# Designing a minibinder against dTTP/UTP pyrophosphatase

The surface this binder covers on dTTP/UTP pyrophosphatase from Bacteroidota combines an extended loop, charged residues on helices, and neighbouring strand and loop residues. The binder is an 86-residue miniprotein.

Target sequence: MIEMYRQDFDSIEIILASNSPRRKQFFKEAGIPFTVKTFEVDEIFDPKLKGAAISNYLVKLKAAPFQDRIQHNQIVVTADTIVWGDEQYLGKPKTKADAKQMLRLLSGKEHQVITSVAFTQKDQQQLIHETSSVTFKKLSDQEIEFYVNEFEPMDKAGAYGIQEWIGTIGIERIEGSYTNIVGLPMAQVLQCLVNLTSN

Starting binder: SEYEVQVEYKGKEYVVKPTDEQYEELKKLVKKHYKALKKGKFDEEKFVKEFKELLPEYKDDEEYDDDVIYEFFNHLILVFAWSLKQ

Predicted structure:
């Protein structure tokens, strides 16, 4: 395990409230000691919410089941990643047809990837978010069909993972944090955790 | 839902999934043996036995050998360090 921040985290138990393999891997690579626990929540939000307001709401919703269970020395980390394109929310596709339609919508355009993170303690909660921009080339129908059928991106907002084949062949430009696009704004997350443990 | 505790040993990942009750008992177990370790009295064989008794789903799993279980101990010391200091 990376030891750089070992002493910063020796006073606080960190619970990552996400089953995402990518988010777990980021904590491992950063040397953050953690355990995982999640509660299922119905991710329903007011359809009038736009952009970061959606992911900000959802991370609080995911944290709510912990509120009466958090012990004094614990921090619960919840996260939510959305794709915001053409003034609309793009969540996880429900079917492969839905996935292909999301990719057609994103094709040849810039969209935003927004990740919100909540740091919930017994008596306080802090919230951050980060926005990255991603521009796809014009994707052919054959490229979209191949990606959806071969990679099955059903667990990813906007029906794609930037770390996968489509990110290699289809992305013209990225502006902002790469780790934010993948699942966590790690520079900010680490800074927040260090700041919370130093008080 | 349940907790998930994950370690890597020799390039392979190992996971245990304690219930809420098992997780709290795991804190107590690690705290006890960490206190012994700090006094130069750590008994690895005793820890392994108690770990398997606490998490009987892994008791007879040959992949969760003494070395893997010791890796869980080392990892959980880091996870629980503040609670062990208090």
């Amino acid at each position: 395990m990376i030891e750089m921040y070992r002493q910063d985290f020796d006073s606080i138990e960190i619970i990552l409230a996400s089953n995402s393999p990518r988010r777990k891997q980021f904590f491992k690579e950063a040397g953050i000691p953690f355990t995982v626990k999640t509660f299922e929540v119905d991710e329903i939000f007011d359809p009038k919410l736009k952009g970061a307001a959606i992911s900000n709401y959802l991370v609080k919703l995911k944290a709510a089941p912990f509120q009466d269970r958090i012990q004094h020395n614990q921090i619960v980390v919840t996260a939510d990643t959305i794709v915001w394109g053409d003034e609309q929310y793009l969540g996880k596709p429900k079917t492969k047809a839905d996935a292909k339609q999301m990719l057609r919508l994103l094709s040849g355009k810039e969209h935003q990837v927004i990740t919100s993170v909540a740091f919930t303690q017994k008596d306080q909660q802090q919230l951050i978010h980060e926005t990255s921009s991603v521009t796809f080339k014009k994707l052919s129908d054959q490229e979209i069909e191949f990606y959806v059928n071969e990679f099955e991106p059903m667990d990813k907002a906007g029906a794609y993972g930037i770390q996968e084949w489509i990110g290699t062949i289809g992305i013209e430009r990225i502006e902002g944090s790469y780790t934010n696009i993948v699942g966590l704004p790690m520079a900010q997350v680490l800074q927040c955790l260090v700041n919370l443990t130093s008080n | 839902s349940e907790y998930e505790v994950q370690v890597e040993y020799k390039g392979k990942e190992y996971v245990v999934k304690p219930t809420d009750e098992q997780y709290e008992e795991l804190k107590k177990l690690v705290k006890k043996h960490y206190k012994a370790l700090k006094k130069g009295k750590f008994d690895e064989e005793k820890f392994v036995k108690e770990f398997k008794e606490l998490l009987p789903e892994y008791k007879d799993d040959e992949e969760y050998d003494d070395d893997v279980i010791y890796e869980f101990f080392n990892h959980l010391i880091l996870v629980f360090a503040w609670s062990l200091k208090q």

All structures and outcomes here are computed, and none is measured in an experiment. Each step applies its swaps to the reference, the best design so far, which at first is the starting binder.

## Step 1: E2L/D20M

For predicted binding, is E2L/D20M an improvement or a regression from the reference?

Prediction: A large regression. Asp20, in the binder's first helix, forms a salt bridge with target Lys37, whereas uncharged Met20 finds no lasting partner. Binder Val5 also loses its packing against target Thr35. Binder position 2 only grazes target Val36 and Lys37 as either residue, so the missing charge pair is the likelier cause.

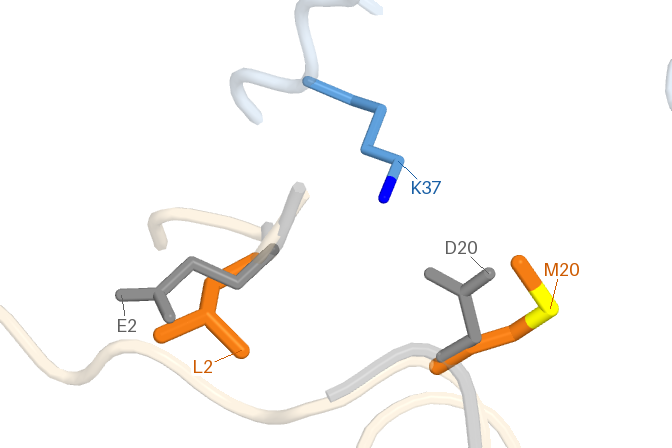
E2L/D20M near target Lys37, with old side chains in gray, new ones in orange and the target residue in blue. Each close-up shows one of several predicted models, with close polar atoms joined by dashes; the description keeps to bonds found in a majority of the models.

## Step 2: E4R/E24D

Would E4R/E24D hurt the binder's modelled grip?

Prediction: Yes, severely. In the binder's opening loop, Arg4 keeps the backbone hydrogen bond and packing with target Val36 but loses Glu4's salt bridge to target Lys24. In the first helix, Asp24 preserves the hydrogen bond to target Gln71. This points to the charge reversal, since arginine cannot pair with lysine.

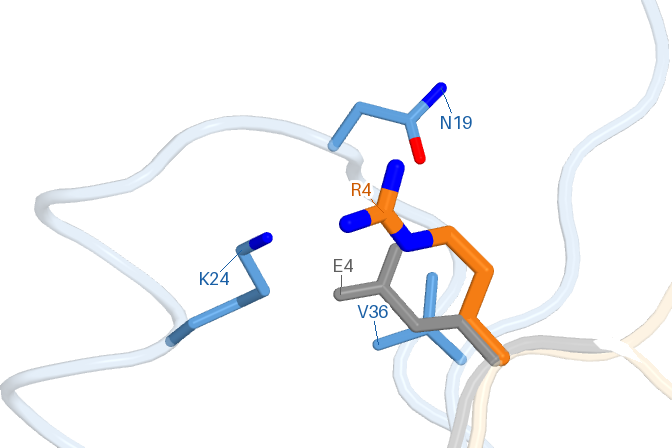
E4R with target Asn19, Lys24 and Val36.

## Step 3: E2Y/Q6V

Is it true that E2Y/Q6V leaves predicted binding unaffected?

Prediction: No, binding is expected to drop. Binder Tyr2 stays as peripheral as Glu2, while Val6, in the first strand, gives up Gln6's faint contact with target Lys24. Binder Ser1 also loses its backbone hydrogen bond to target Lys37, so the cost may be indirect.

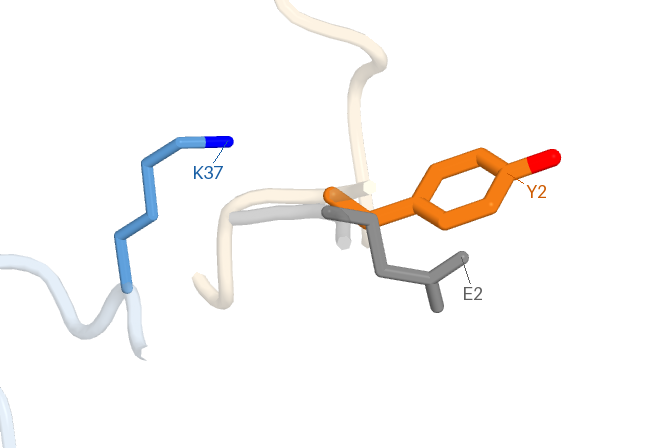
E2Y beside target Lys37.

## Step 4: E2Q/E24H

Is E2Q/E24H an upgrade over the reference for computed binding?

Prediction: No, it is a downgrade. Binder Gln2 remains at the margin, but His24 fails to keep Glu24's hydrogen bond to target Gln71. Binder Lys27 also lets go of Gln71, and Ser1 loses its backbone bond to target Lys37. The thinner polar network plausibly explains the decline.

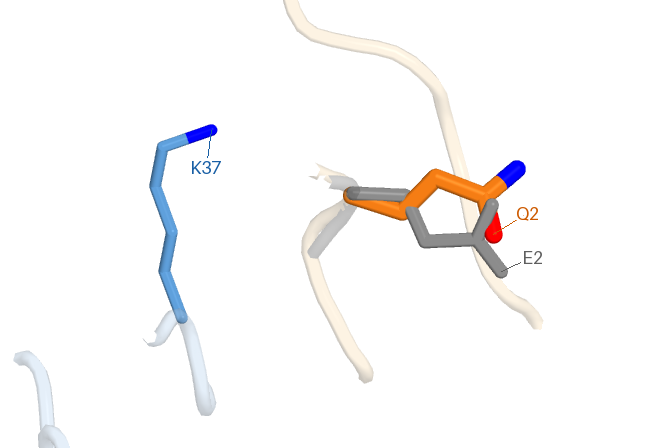
E2Q beside target Lys37.

## Step 5: E2L/Y3W

Is E2L/Y3W a favourable change for predicted binding?

Prediction: Yes, favourable, and it becomes the reference. In the binder's opening loop, Tyr3 rests against target Lys37, and the larger Trp3 reaches target Ile15 as well. Leu2 still only brushes the target, and binder Lys85 stops packing against target Asp10. The added hydrophobic contact may help, but the gain belongs to the two swaps together.

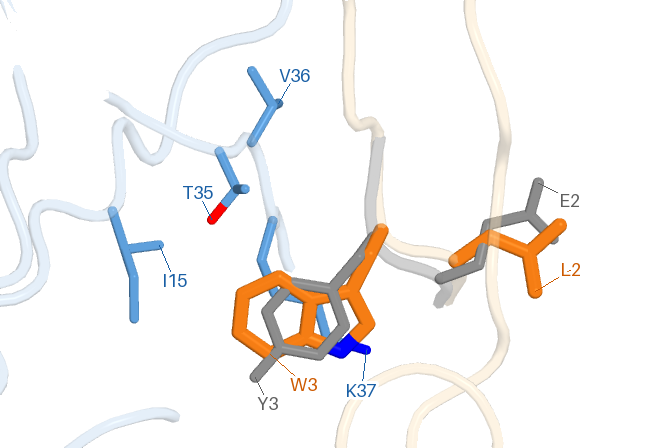
E2L/Y3W with target Ile15, Thr35, Val36 and Lys37.

## Step 6: W3Y/S83D

Is W3Y/S83D an improvement or a regression in modelled binding?

Prediction: Neither; it performs on par, so the reference keeps Trp3 and Ser83. Returning to tyrosine gives up target Ile15. In the binder's third helix, Asp83 trades a hydrogen bond to target Asn73 for a place near the like-charged target Glu13. New packing, of binder Tyr23 against target Glu13 and binder Lys85 against target Asp10, may offset these apparent costs. The tie cautions against treating Trp3 as essential.

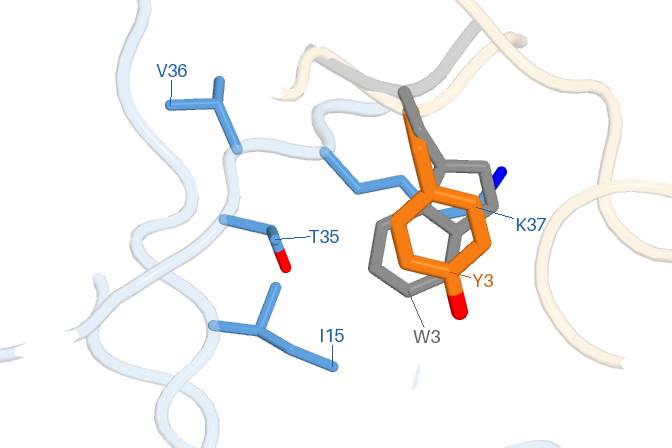
W3Y with target Ile15, Thr35, Val36 and Lys37.

## Step 7: Y70D/V79F

Would Y70D/V79F loosen the binder's predicted hold?

Prediction: Yes, greatly. Both positions lie in the binder's third helix. Tyr70 has no stable target contact, while Val79 nestles against target Pro33, Phe34 and Thr35. The variant cannot be placed reliably on the target, so its contacts are unknown. Phenylalanine may be too bulky here, or aspartate may unsettle the binder's own fold.

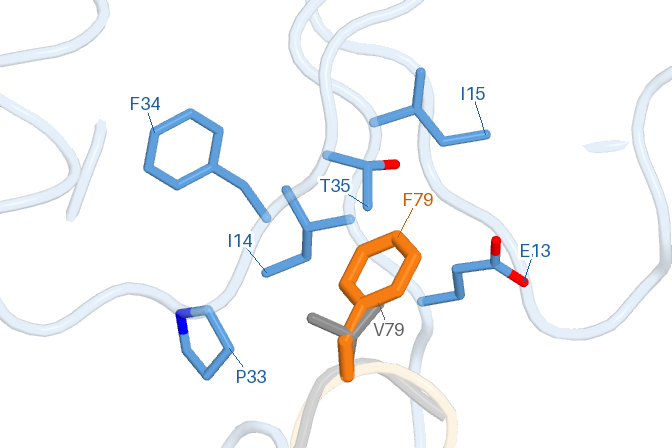
V79F with target Glu13, Ile15, Pro33, Phe34 and Thr35.

## Step 8: E4A/E24Y

Does E4A/E24Y leave computed binding unchanged?

Prediction: No, binding is expected to fall. Binder Ala4 retains the contacts with target Val36 but cannot form a salt bridge to target Lys24. Binder Tyr24 makes no lasting contact, and target Gln71 loses its hydrogen bonds from both this position and binder Lys27. These losses echo steps 2 and 4, suggesting that both positions suit acidic side chains.

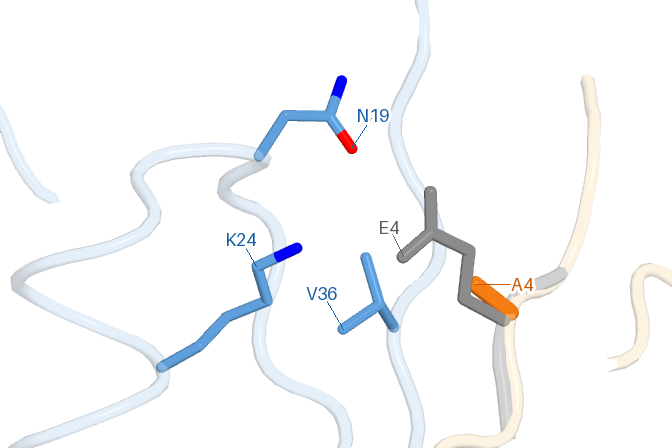
E4A with target Asn19, Lys24 and Val36.

## Step 9: S1K/V5F

Is S1K/V5F an upgrade for modelled binding?

Prediction: No, it is a steep downgrade. At the binder's tip, Lys1 keeps the backbone hydrogen bond to target Lys37 but loses serine's side-chain bond and adds positive charge near that lysine. In the first strand, Phe5 still lies against target Thr35, yet hydrogen bonds from binder Tyr23 to Thr35 and from binder His75 to the backbone of target Phe34 disappear. The ring may be crowding its neighbours.

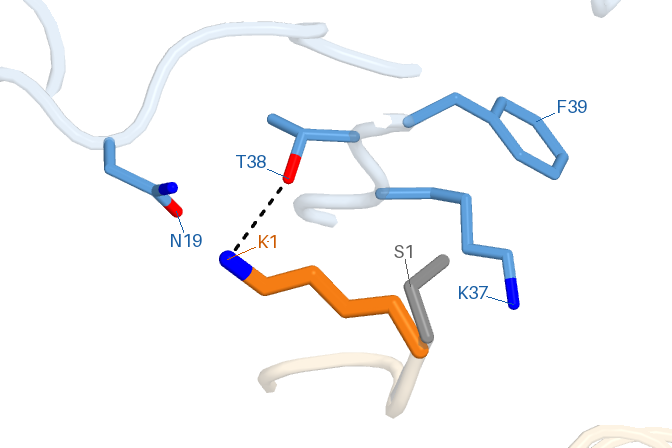
S1K with target Asn19, Lys37, Thr38 and Phe39.

## Step 10: E4M/D20Y

Does E4M/D20Y count as favourable for predicted binding?

Prediction: No, it is strongly unfavourable. In the reference, binder Glu4 and Asp20 pair with target Lys24 and Lys37, respectively. The variant has no dependable modelled placement, so its contacts cannot be read. Removing both charges is a reasonable explanation, consistent with the earlier swaps at these positions.

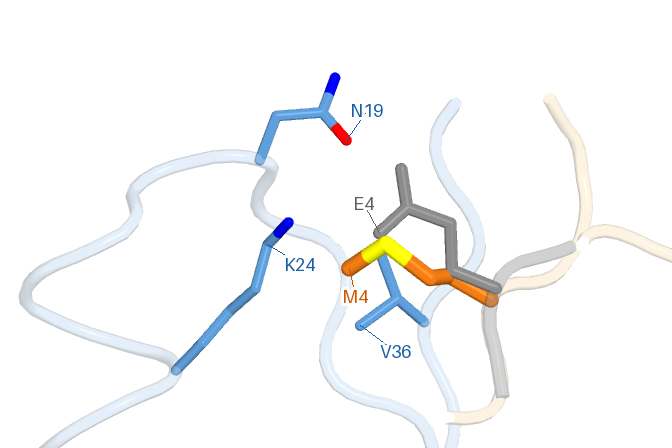
E4M, overlaid on the reference pose, with target Asn19, Lys24 and Val36.

## Step 11: Q6I/V79F

For computed binding, does Q6I/V79F improve on the reference or regress?

Prediction: It regresses sharply. Binder Ile6 gains packing against target Lys24, and Phe79 touches target Glu13 as well as valine's former partners. However, binder Val5 leaves target Thr35, and binder Glu24 and Lys27 lose their hydrogen bonds to target Gln71. Together with step 7, this suggests that bulk at position 79 displaces other contacts, although V79F is not tested alone.

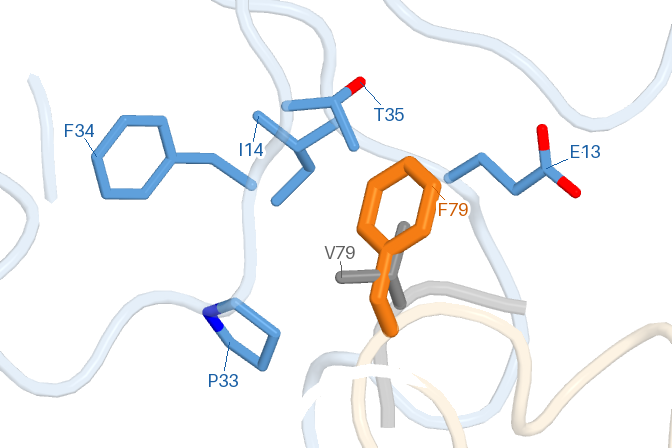
V79F with target Glu13, Ile14, Pro33, Phe34 and Thr35.

## Step 12: E13M/Y23R

Would E13M/Y23R weaken the modelled grip?

Prediction: Yes, by a wide margin. The binder's Glu13, in its second strand, forms a salt bridge with target Lys28. Tyr23, in its first helix, hydrogen-bonds to the target's Glu13 and Thr35 and leans on that threonine. The variant's position on the target is too uncertain to interpret, but losing the charge, the aromatic fit or both could be responsible.

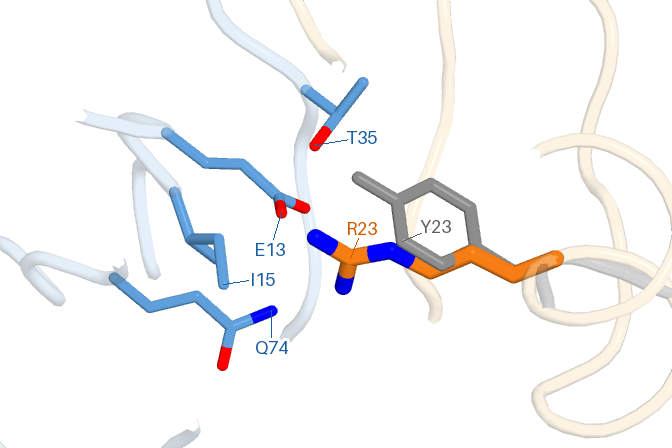
Y23R, overlaid on the reference pose, with target Glu13, Ile15, Thr35 and Gln74.

## Step 13: E13Y/W82T

Is predicted binding unaffected by E13Y/W82T?

Prediction: No, it is expected to decline. Binder Tyr13 replaces the salt bridge to target Lys28 with packing. In the third helix, Thr82 keeps tryptophan's contacts and adds hydrogen bonds to the backbone of target Asp10, Ser11 and Ile12, while binder Lys85 regains packing against Asp10. The lost charge pair may outweigh these additions, a reminder that extra contacts need not make a better design.

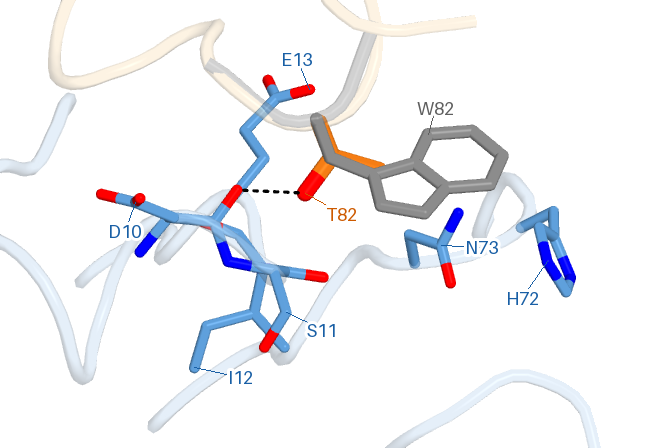
W82T with target Asp10, Ser11, Ile12 and Asn73.

## Step 14: K27Q/V79N

Does K27Q/V79N upgrade computed binding?

Prediction: No, it is a major downgrade. In the binder's first helix, Gln27 loses lysine's salt bridge to target Glu13 and hydrogen bond to target Gln71. Binder Asn79 exchanges valine's nonpolar packing for hydrogen bonds to target Thr35 and the Phe34 backbone, which may not repay the cost of shedding water. Binder Val5, Glu24 and His75 also lose contacts, and new packing by Trp82 and Lys85 does not rescue the design.

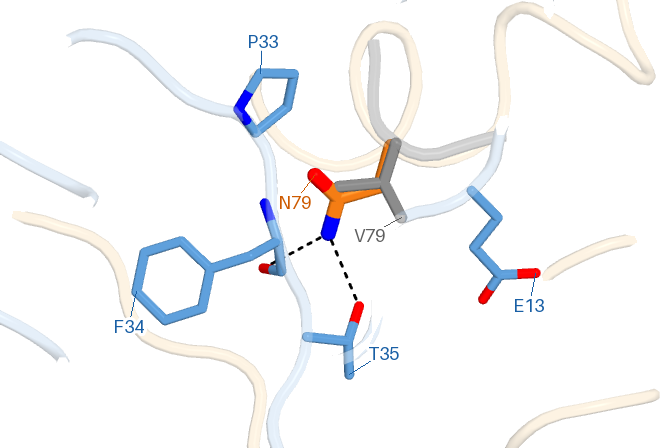
V79N with target Glu13, Pro33, Phe34 and Thr35.

## Step 15: E13D/W82P

Is E13D/W82P a favourable change for modelled binding?

Prediction: Yes, favourable, and it becomes the reference. Binder Asp13 is shorter than glutamate but keeps the salt bridge to target Lys28. Binder Pro82, which has no backbone NH, loses the backbone hydrogen bond with target Asp10 and instead fits against target Asp10, Ser11, Ile12 and Asn73. Binder Lys85 again rests against Asp10. Compact packing with the charge pair preserved may explain the gain, though neither swap is isolated.

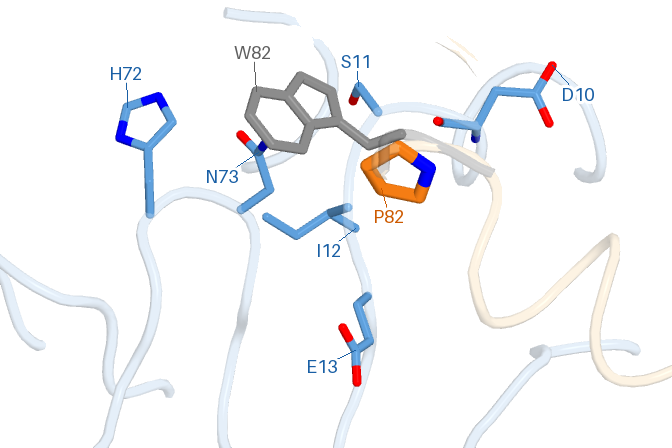
W82P with target Asp10, Ser11, Ile12 and Asn73.

## The resulting design: E2L/Y3W/E13D/W82P

The best design carries the swaps from steps 5 and 15. It is predicted to bind better than the starting binder, and its interface is modelled with confidence.

Final sequence: SLWEVQVEYKGKDYVVKPTDEQYEELKKLVKKHYKALKKGKFDEEKFVKEFKELLPEYKDDEEYDDDVIYEFFNHLILVFAPSLKQ

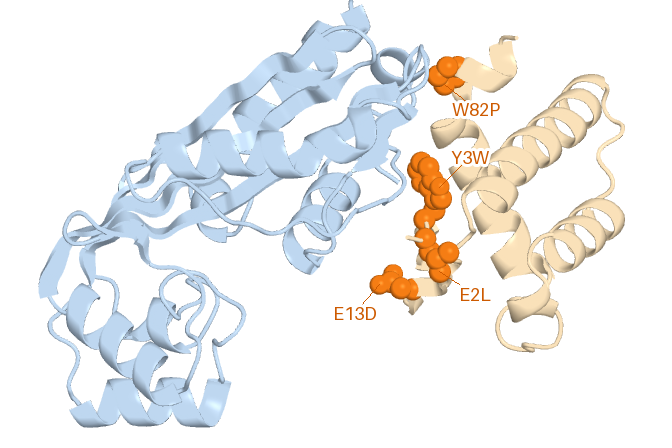
The final complex, with the target in pale blue, the binder in pale orange and side chains that differ from the start as orange spheres.

## What this target wants from a binder

The predictions favour a close fit along the target loop from Pro33 to Lys37. On the binder, that means compact nonpolar side chains at positions 5 and 79, an aromatic ring at 3, and tyrosine at 23 for both packing and hydrogen bonding. Beside target Asp10 to Ile12, proline suits binder position 82, at least alongside Asp13.

Around this packing, they favour complementary charges. Acidic binder residues at 4, 13 and 20 meet target Lys24, Lys28 and Lys37, respectively. Binder Lys27 pairs with target Glu13 and joins binder Glu24 in holding target Gln71, while binder Ser1 hydrogen-bonds to target Lys37.

Because the swaps come in pairs, these preferences are inferences. Within that limit, the predictions argue against removing or reversing the paired charges, placing aromatic rings at binder positions 5, 24 or 79, and making position 79 polar, even when the swap brings new contacts.